# Designing a minibinder for a bacterial MoaD/ThiS family protein

The target is a MoaD/ThiS family protein from bacteria.

Target sequence: MMRLTIKLFGPQAAAAACDTVEVELDDDKATCRDLRLALAQACPAVAQTLDASRFAVNCELVDEDHPVEARDEIALIGMVSGG

Starting binder sequence: SEAERVIGEAKEFAEEAMREVEDHEGGRAFVMEKQQMVEHMAEKLKRLMREAAEGDEEALEELRELLEKFKRLFEEFKREFEEKLEEIERERRQ

Predicted starting complex, target first:
Amino acid sequence: MMRLTIKLFGPQAAAAACDTVEVELDDDKATCRDLRLALAQACPAVAQTLDASRFAVNCELVDEDHPVEARDEIALIGMVSGG
Amino acid sequence: SEAERVIGEAKEFAEEAMREVEDHEGGRAFVMEKQQMVEHMAEKLKRLMREAAEGDEEALEELRELLEKFKRLFEEFKREFEEKLEEIERERRQ
């Protein structure tokens, strides 16, 4: 079990009413794909916009297969207008 | 400091860029992504500056590397934004 803190910005932070969300993942080879699922469960307020958002890991925009580790600084980047 | 100055310049540029594209959905999406990356990197730069001021030599090294990356991304943002404006202008003329 590792605990990750995900930084939120803009409309997603507003929808969640917080700037960060903590999620827990199994230590074993977790990826951003796993993180996306865990984030949707931990913060339903952003679940609808997650598919249109990207993760930044240590200030790099990454794809779904990118591994995540306990020390990573992670942000959810991108906006999906209600449009 | 140089980091604070560059952060301020990037934030001001992103705010101005958002106003220039406020009536174009694709333009807003483009600028929003860049603005959020600027905010994310700025938060890390500020933390590293604080840690370096407390004597953390690894933080000082990370700060230097991240600041150089930030400057390059800011220059790229400016270039890509000019291209985005030209694209929008062409759409409006058609």
């Amino acid at each position: 079990m590792m605990r990750l803190t995900i930084k939120l910005f803009g409309p997603q932070a507003a929808a969640a009413a917080c700037d960060t969300v903590e999620v827990e993942l199994d230590d074993d080879k977790a990826t951003c794909r796993d993180l996306r699922l865990a984030l949707a469960q931990a913060c339903p307020a952003v679940a609808q916009t997650l598919d249109a958002s990207r993760f930044a890991v240590n200030c790099e925009l990454v794809d779904e297969d990118h591994p995540v580790e306990a020390r990573d600084e992670i942000a959810l980047i991108g906006m999906v207008s209600g449009g | 400091s140089e980091a604070e100055r560059v952060i301020g310049e990037a934030k001001e540029f992103a705010e101005e860029a958002m106003r220039e594209v406020e009536d174009h959905e694709g333009g807003r999406a483009f600028v929003m992504e860049k603005q959020q990356m600027v905010e994310h990197m700025a938060e890390k730069l500020k933390r590293l500056m604080r840690e370096a001021a407390e004597g953390d030599e690894e933080a000082l090294e990370e700060l230097r590397e991240l600041l150089e990356k930030f400057k390059r991304l800011f220059e790229e943002f400016k270039r890509e934004f000019e291209e985005k404006l030209e694209e929008i202008e062409r759409e409006r003329r058609q």

All structures and binding effects here are model predictions, not experimental findings.

## Tyrosine in place of Lys44

Q: Does tyrosine in place of the binder's Lys44 do anything to binding at all?

A: Not really, it's predicted to be neutral. Lys44, on helix 2, lies against target Cys59 and forms a salt bridge with target Glu73. Tyrosine gives up the bridge but touches both residues and neighbouring Asn58. Binder His40 gains contacts, including a hydrogen bond to the target's Cys59 backbone, while binder Lys69 loses its bond to that backbone. Gains and losses may cancel, and the starting design remains the parent sequence.

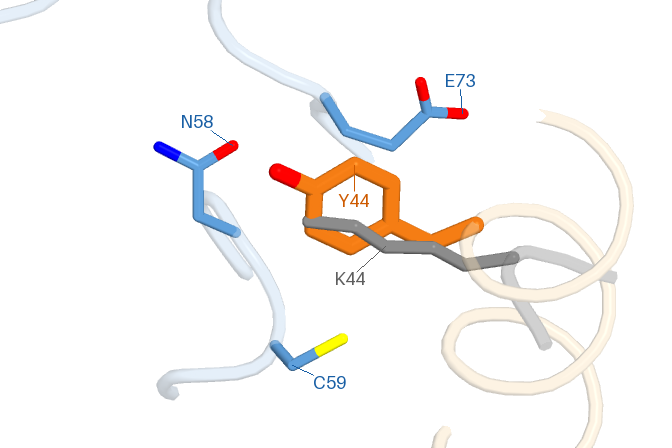
Tyrosine in place of Lys44 near target Asn58, Cys59 and Glu73, with the old side chain gray, the new one orange and target residues blue. Each close-up shows one of several predicted models, with close polar atoms joined by dashes; some don't hold up in repeat predictions, and the text doesn't count them.

## Serine in place of Glu25

Q: What's the verdict on serine in place of binder Glu25?

A: Neutral, with predicted binding about the same. This helix 2 glutamate only grazes target Ser81, and the shorter serine makes no lasting contact. There seems little to lose, and Glu25 stays.

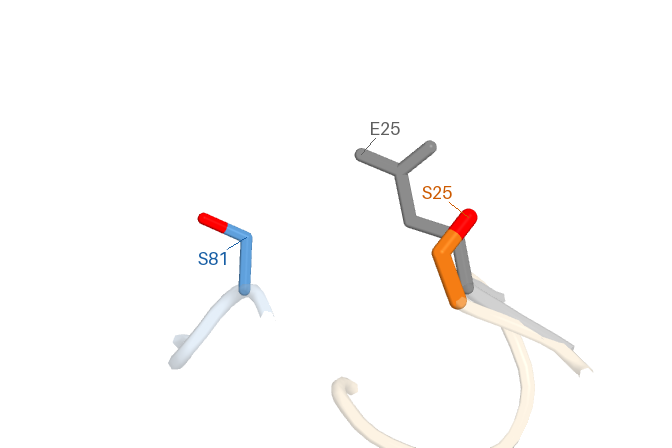
Serine in place of Glu25, with target Ser81.

## Arginine in place of Glu15, leucine in place of Glu80

Q: Could arginine in place of binder Glu15, with leucine in place of Glu80, weaken the interaction?

A: Unlikely; the pair should strengthen it. Neither position, on helices 1 and 3 respectively, holds a contact with the target before or after, so contacts don't explain the gain. Removing negative charge might suit the acidic target or stabilise the binder, but neither swap is tested alone. Both enter the parent sequence.

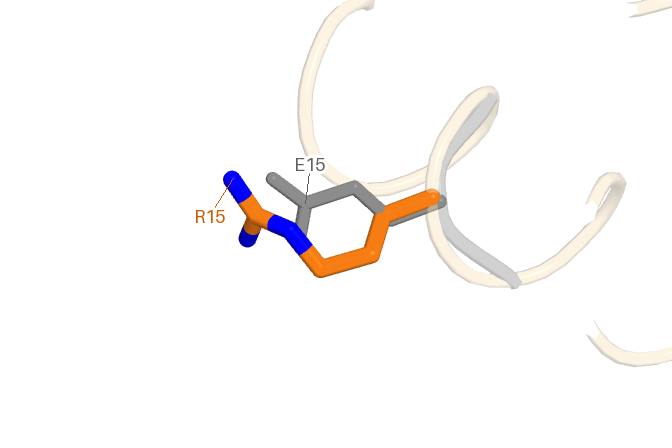
Arginine in place of Glu15, with no target residue close enough to draw.

## Aspartate in place of His40, leucine in place of Phe81

Q: Would aspartate in place of His40 and leucine in place of Phe81 make the binder better?

A: Probably not; it looks far worse, and the model finds no reliable way to dock it. His40, on helix 2, rests against target Phe9, Cys59 and Ala75, a largely nonpolar patch where burying a carboxylate would be costly. Binder Phe81, on helix 3, lies outside the interface, but shrinking it could disturb the fold. Both swaps are dropped.

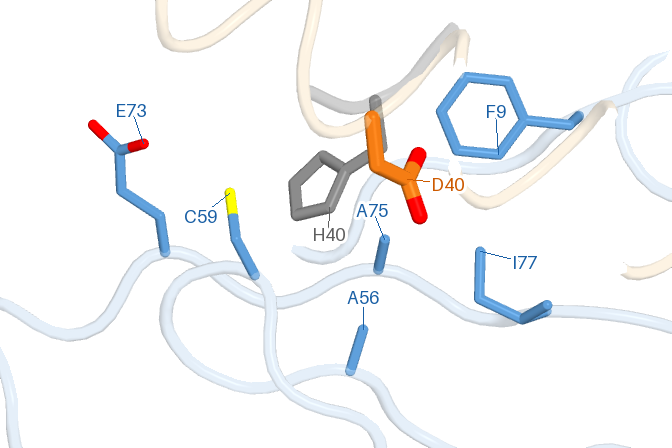
Aspartate in place of His40, laid onto the parent's pose near target Phe9, Cys59 and Ala75.

## Phenylalanine in place of Met37, glutamine in place of Lys44

Q: Could you tell me whether phenylalanine in place of Met37, with glutamine in place of Lys44, improves this binder's affinity?

A: No, predicted affinity drops sharply. Met37, on helix 2, nestles against target Cys59, Leu61 and Ile77; the rigid ring gains Ala56 but loses Ile77. Gln44 touches target Cys59 and no longer pairs with Glu73. Since tyrosine lost that bridge harmlessly, a poor fit at 37 is a plausible culprit, though this mutant can't separate the swaps. Neither is kept.

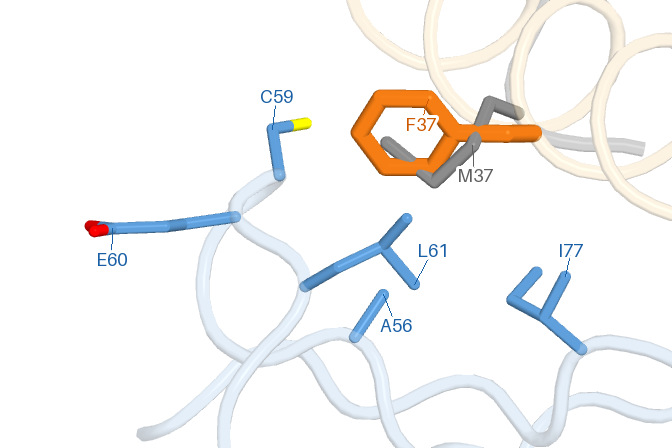
Phenylalanine in place of Met37, with target Ala56, Cys59, Leu61 and Ile77.

## Isoleucine in place of Gln36, asparagine in place of Arg47

Q: What verdict would you give isoleucine in place of binder Gln36 and asparagine in place of Arg47?

A: Very unfavourable; predicted binding falls steeply, with no trustworthy complex. Both sit on helix 2. Gln36 leans on target Phe9 and Ile77 and hydrogen-bonds to the Gly78 backbone, while Arg47 forms a salt bridge with target Glu73. Isoleucine's side chain cannot hydrogen-bond, and asparagine is short and uncharged, so either loss could matter. The parent sequence stands.

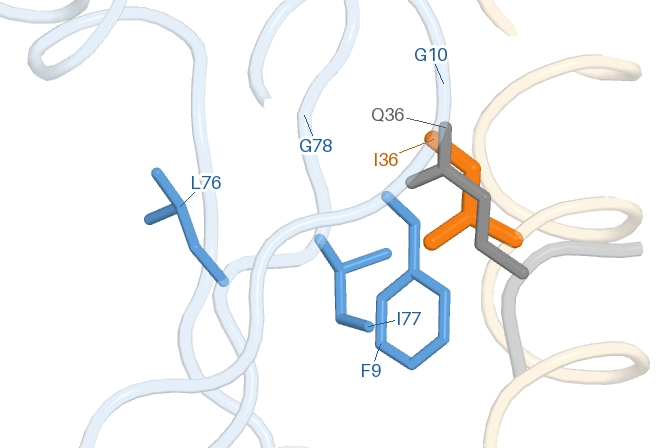
Isoleucine in place of Gln36, with target Phe9, Ile77 and Gly78.

## Histidine in place of Lys46

Q: Does histidine in place of binder Lys46 change binding at all?

A: Not really, the prediction is neutral. Although position 46 is on helix 2, neither side chain engages the target, which probably explains the indifference. Lys46 stays.

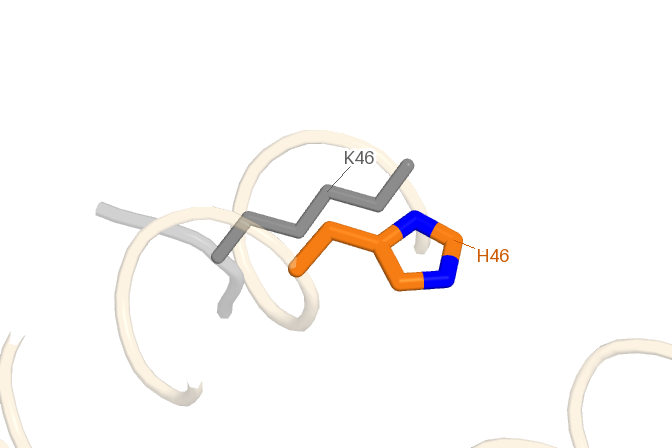
Histidine in place of Lys46, with no target residue near enough to show.

## Isoleucine in place of Met41, threonine in place of Glu43

Q: What's the verdict on isoleucine in place of binder Met41 plus threonine in place of Glu43?

A: Unfavourable, with weaker predicted binding. Ile41 touches target Cys59 as methionine does, but Thr43 loses the glutamate's salt bridge to Lys7 on a target strand. That is the visible cost, though two beta-branched residues may also strain helix 2. Neither goes forward.

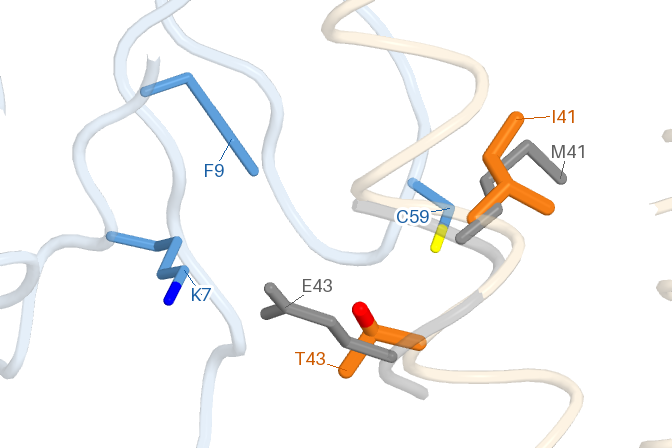
Isoleucine in place of Met41 and threonine in place of Glu43, with target Lys7, Phe9 and Cys59.

## Arginine in place of Glu33, glutamate in place of Leu66

Q: Could arginine in place of binder Glu33 and glutamate in place of Leu66 weaken the interaction?

A: Yes, it likely weakens it greatly, leaving no convincing docked arrangement. Glu33, on helix 2, contacts target Ile77, and an arginine there might be repelled by the target's nearby Arg54. Leu66, on helix 3, meets target Cys59, so glutamate puts charge in a nonpolar spot. Either could be responsible, and both are discarded.

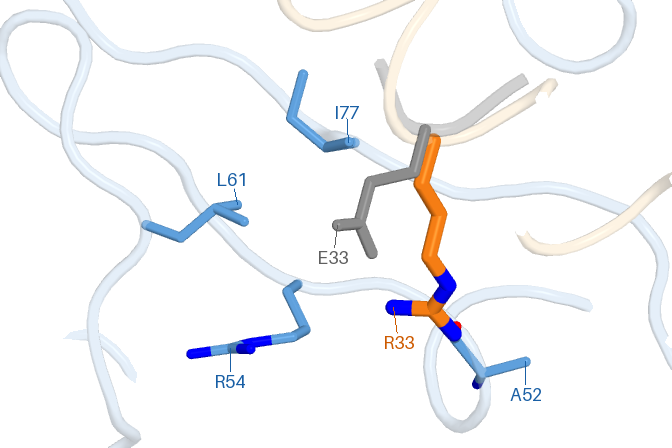
Arginine in place of Glu33, with target Arg54, Leu61 and Ile77.

## Phenylalanine in place of His40

Q: Would phenylalanine in place of His40 make the binder better?

A: Probably, yes; predicted binding improves. Phenylalanine keeps histidine's contacts with target Phe9, Cys59 and Ala75, and also reaches Ala56, Glu73 and Ile74. This patch appears to prefer a hydrophobic side chain to a polar ring. Phe40 joins the parent sequence.

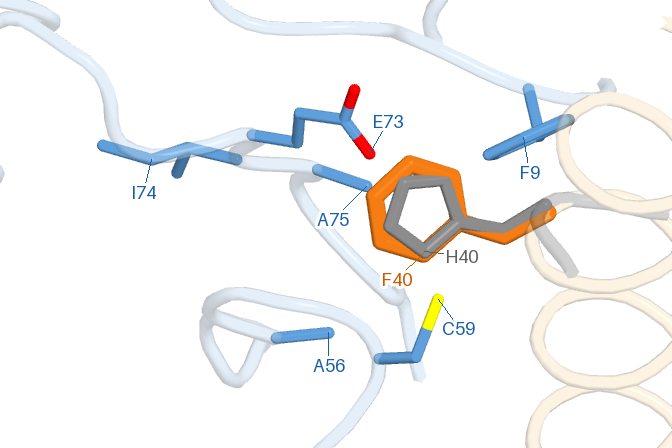
Phenylalanine in place of His40, with target Phe9, Ala56, Cys59, Glu73, Ile74 and Ala75.

## Asparagine in place of Glu25, proline in place of Ala29

Q: Can you tell me whether asparagine in place of binder Glu25, with proline in place of Ala29, improves affinity?

A: No, computed affinity drops. Position 25 has no persistent target contact either way, and Pro29 touches target Met79 just as alanine does. The contacts offer no explanation, though proline could distort the early part of helix 2. The parent sequence is unchanged.

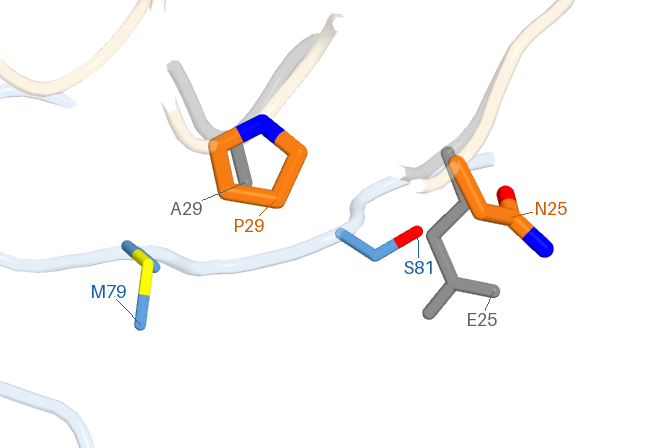
Proline in place of Ala29 and asparagine in place of Glu25, with target Met79 and Ser81.

## Leucine in place of Phe40, alanine in place of Glu61

Q: What verdict would you give leucine in place of binder Phe40 and alanine in place of Glu61?

A: Favourable; predicted binding goes up. Leucine retains target Phe9, Cys59 and Ala75 but lets go of Ala56, Glu73 and Ile74, and binder Lys44 sits less snugly against Glu73. Position 61, on helix 3, stays clear of the target. A broader footprint is evidently not required. Leucine may fit well, and both new residues favour helices, but the credit can't be divided. Both are carried forward.

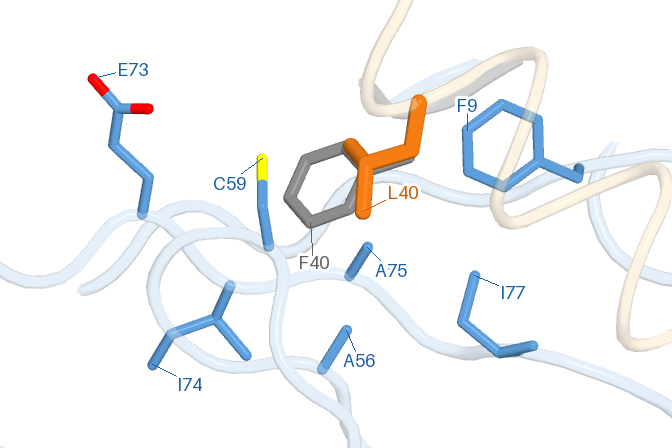
Leucine in place of Phe40, with target residues including Phe9, Cys59 and Ala75.

## Proline in place of Leu40, leucine in place of Lys69

Q: Do proline in place of binder Leu40 and leucine in place of Lys69 do anything to binding?

A: Yes, they're predicted to weaken it severely, and the binder can't be placed with confidence. Proline probably kinks helix 2 where Leu40 meets target Phe9, Cys59 and Ala75. On helix 3, leucine cannot reproduce the salt bridge from Lys69 to target Glu60. The parent sequence keeps both residues.

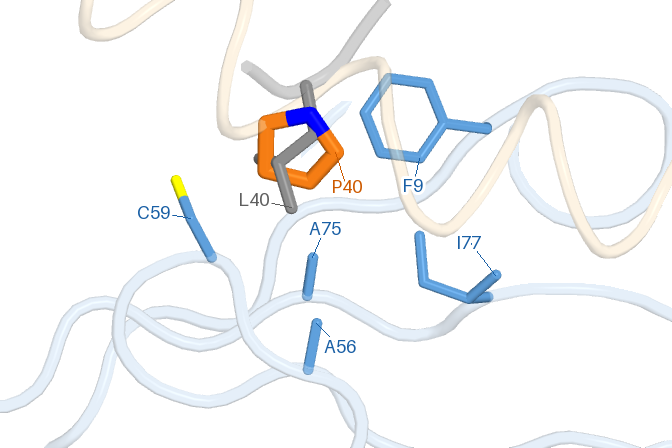
Proline in place of Leu40, laid onto the parent's pose near target Phe9, Cys59 and Ala75.

## Tyrosine in place of Leu66

Q: What's the verdict on tyrosine in place of binder Leu66?

A: Strongly unfavourable, with much weaker predicted binding. Both side chains merely brush target Cys59, so contacts don't account for the drop. Leucine may help seat helix 3 against helix 2, a job that bulky tyrosine, or the earlier glutamate, could do poorly. Leu66 stays.

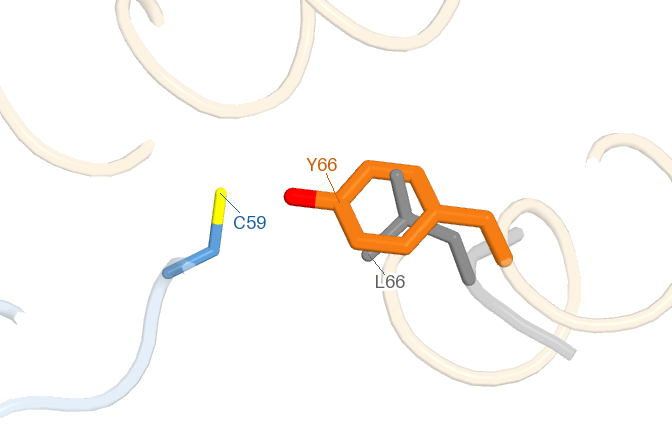
Tyrosine in place of Leu66, with target Cys59.

## Phenylalanine in place of Gln36, tryptophan in place of Met37

Q: Could phenylalanine in place of binder Gln36 and tryptophan in place of Met37 weaken the interaction?

A: Yes, it likely weakens it badly, and no dependable complex emerges. Phenylalanine cannot make glutamine's hydrogen bond to target Gly78, and tryptophan may be too large for methionine's spot against target Leu61 and Ile77. This echoes the earlier mutants at these positions, again without isolating either swap. Neither is adopted.

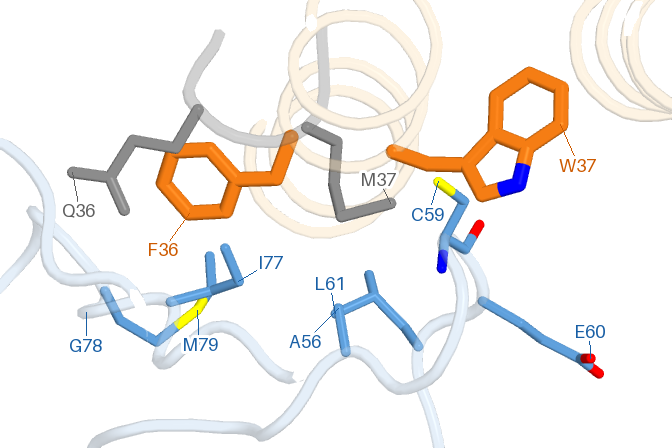
Phenylalanine in place of Gln36 and tryptophan in place of Met37, with target Leu61, Ile77 and Gly78.

## Isoleucine in place of Met32

Q: Would isoleucine in place of Met32 make the binder better?

A: Probably not; predicted binding looks unchanged. Met32, on helix 2, skims target Met79, and isoleucine skims both Gly78 and Met79. Such light contact seems to matter little, and Met32 stays.

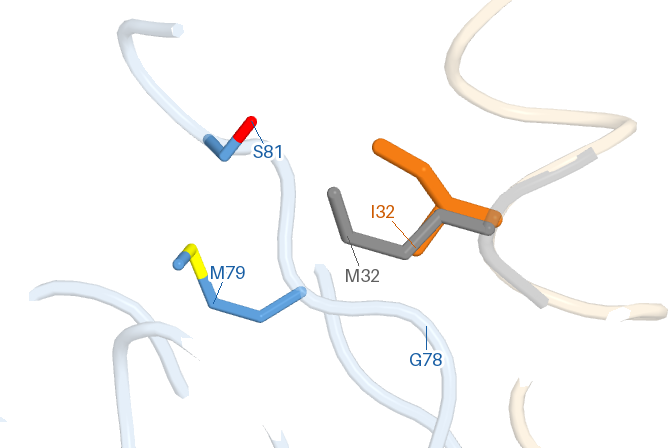
Isoleucine in place of Met32, with target Gly78, Met79 and Ser81.

## The best design and what the target wants

The best design carries arginine in place of Glu15, leucine in place of His40, alanine in place of Glu61 and leucine in place of Glu80. Its interface is modelled confidently, and it is predicted to bind far better than the starting design.

Final binder sequence: SEAERVIGEAKEFAREAMREVEDHEGGRAFVMEKQQMVELMAEKLKRLMREAAEGDEEALAELRELLEKFKRLFEEFKRLFEEKLEEIERERRQ

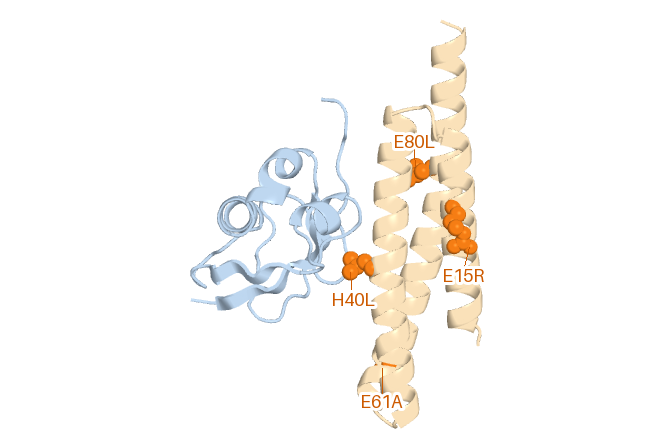
The final complex, with the target pale blue, the binder pale orange and side chains that differ from the start as orange spheres.

The predictions favour an unbroken helix 2 with a hydrophobic centre. Binder position 40 suits leucine or phenylalanine against target Phe9, Cys59 and Ala75. Flexible Met37 covers target Leu61 and Ile77, Met41 meets Cys59, and Gln36 combines nonpolar contact with a hydrogen bond to the target's Gly78 backbone.

Around that centre, the model favours complementary charges: binder Glu43 with target Lys7, Arg47 and Lys44 with target Glu73, Lys69 with target Glu60 and, in the final complex, Glu33 with target Arg54. Of these, only Lys44 is swapped alone, and it tolerates tyrosine. Trading away some binder glutamates outside the interface also accompanies predicted gains.

The predictions argue against replacing Leu66 with a bulky or charged residue. On evidence from paired swaps, they also discourage proline in helix 2, negative charge at 40, aromatic rings at 37 and the loss of Gln36's hydrogen bond.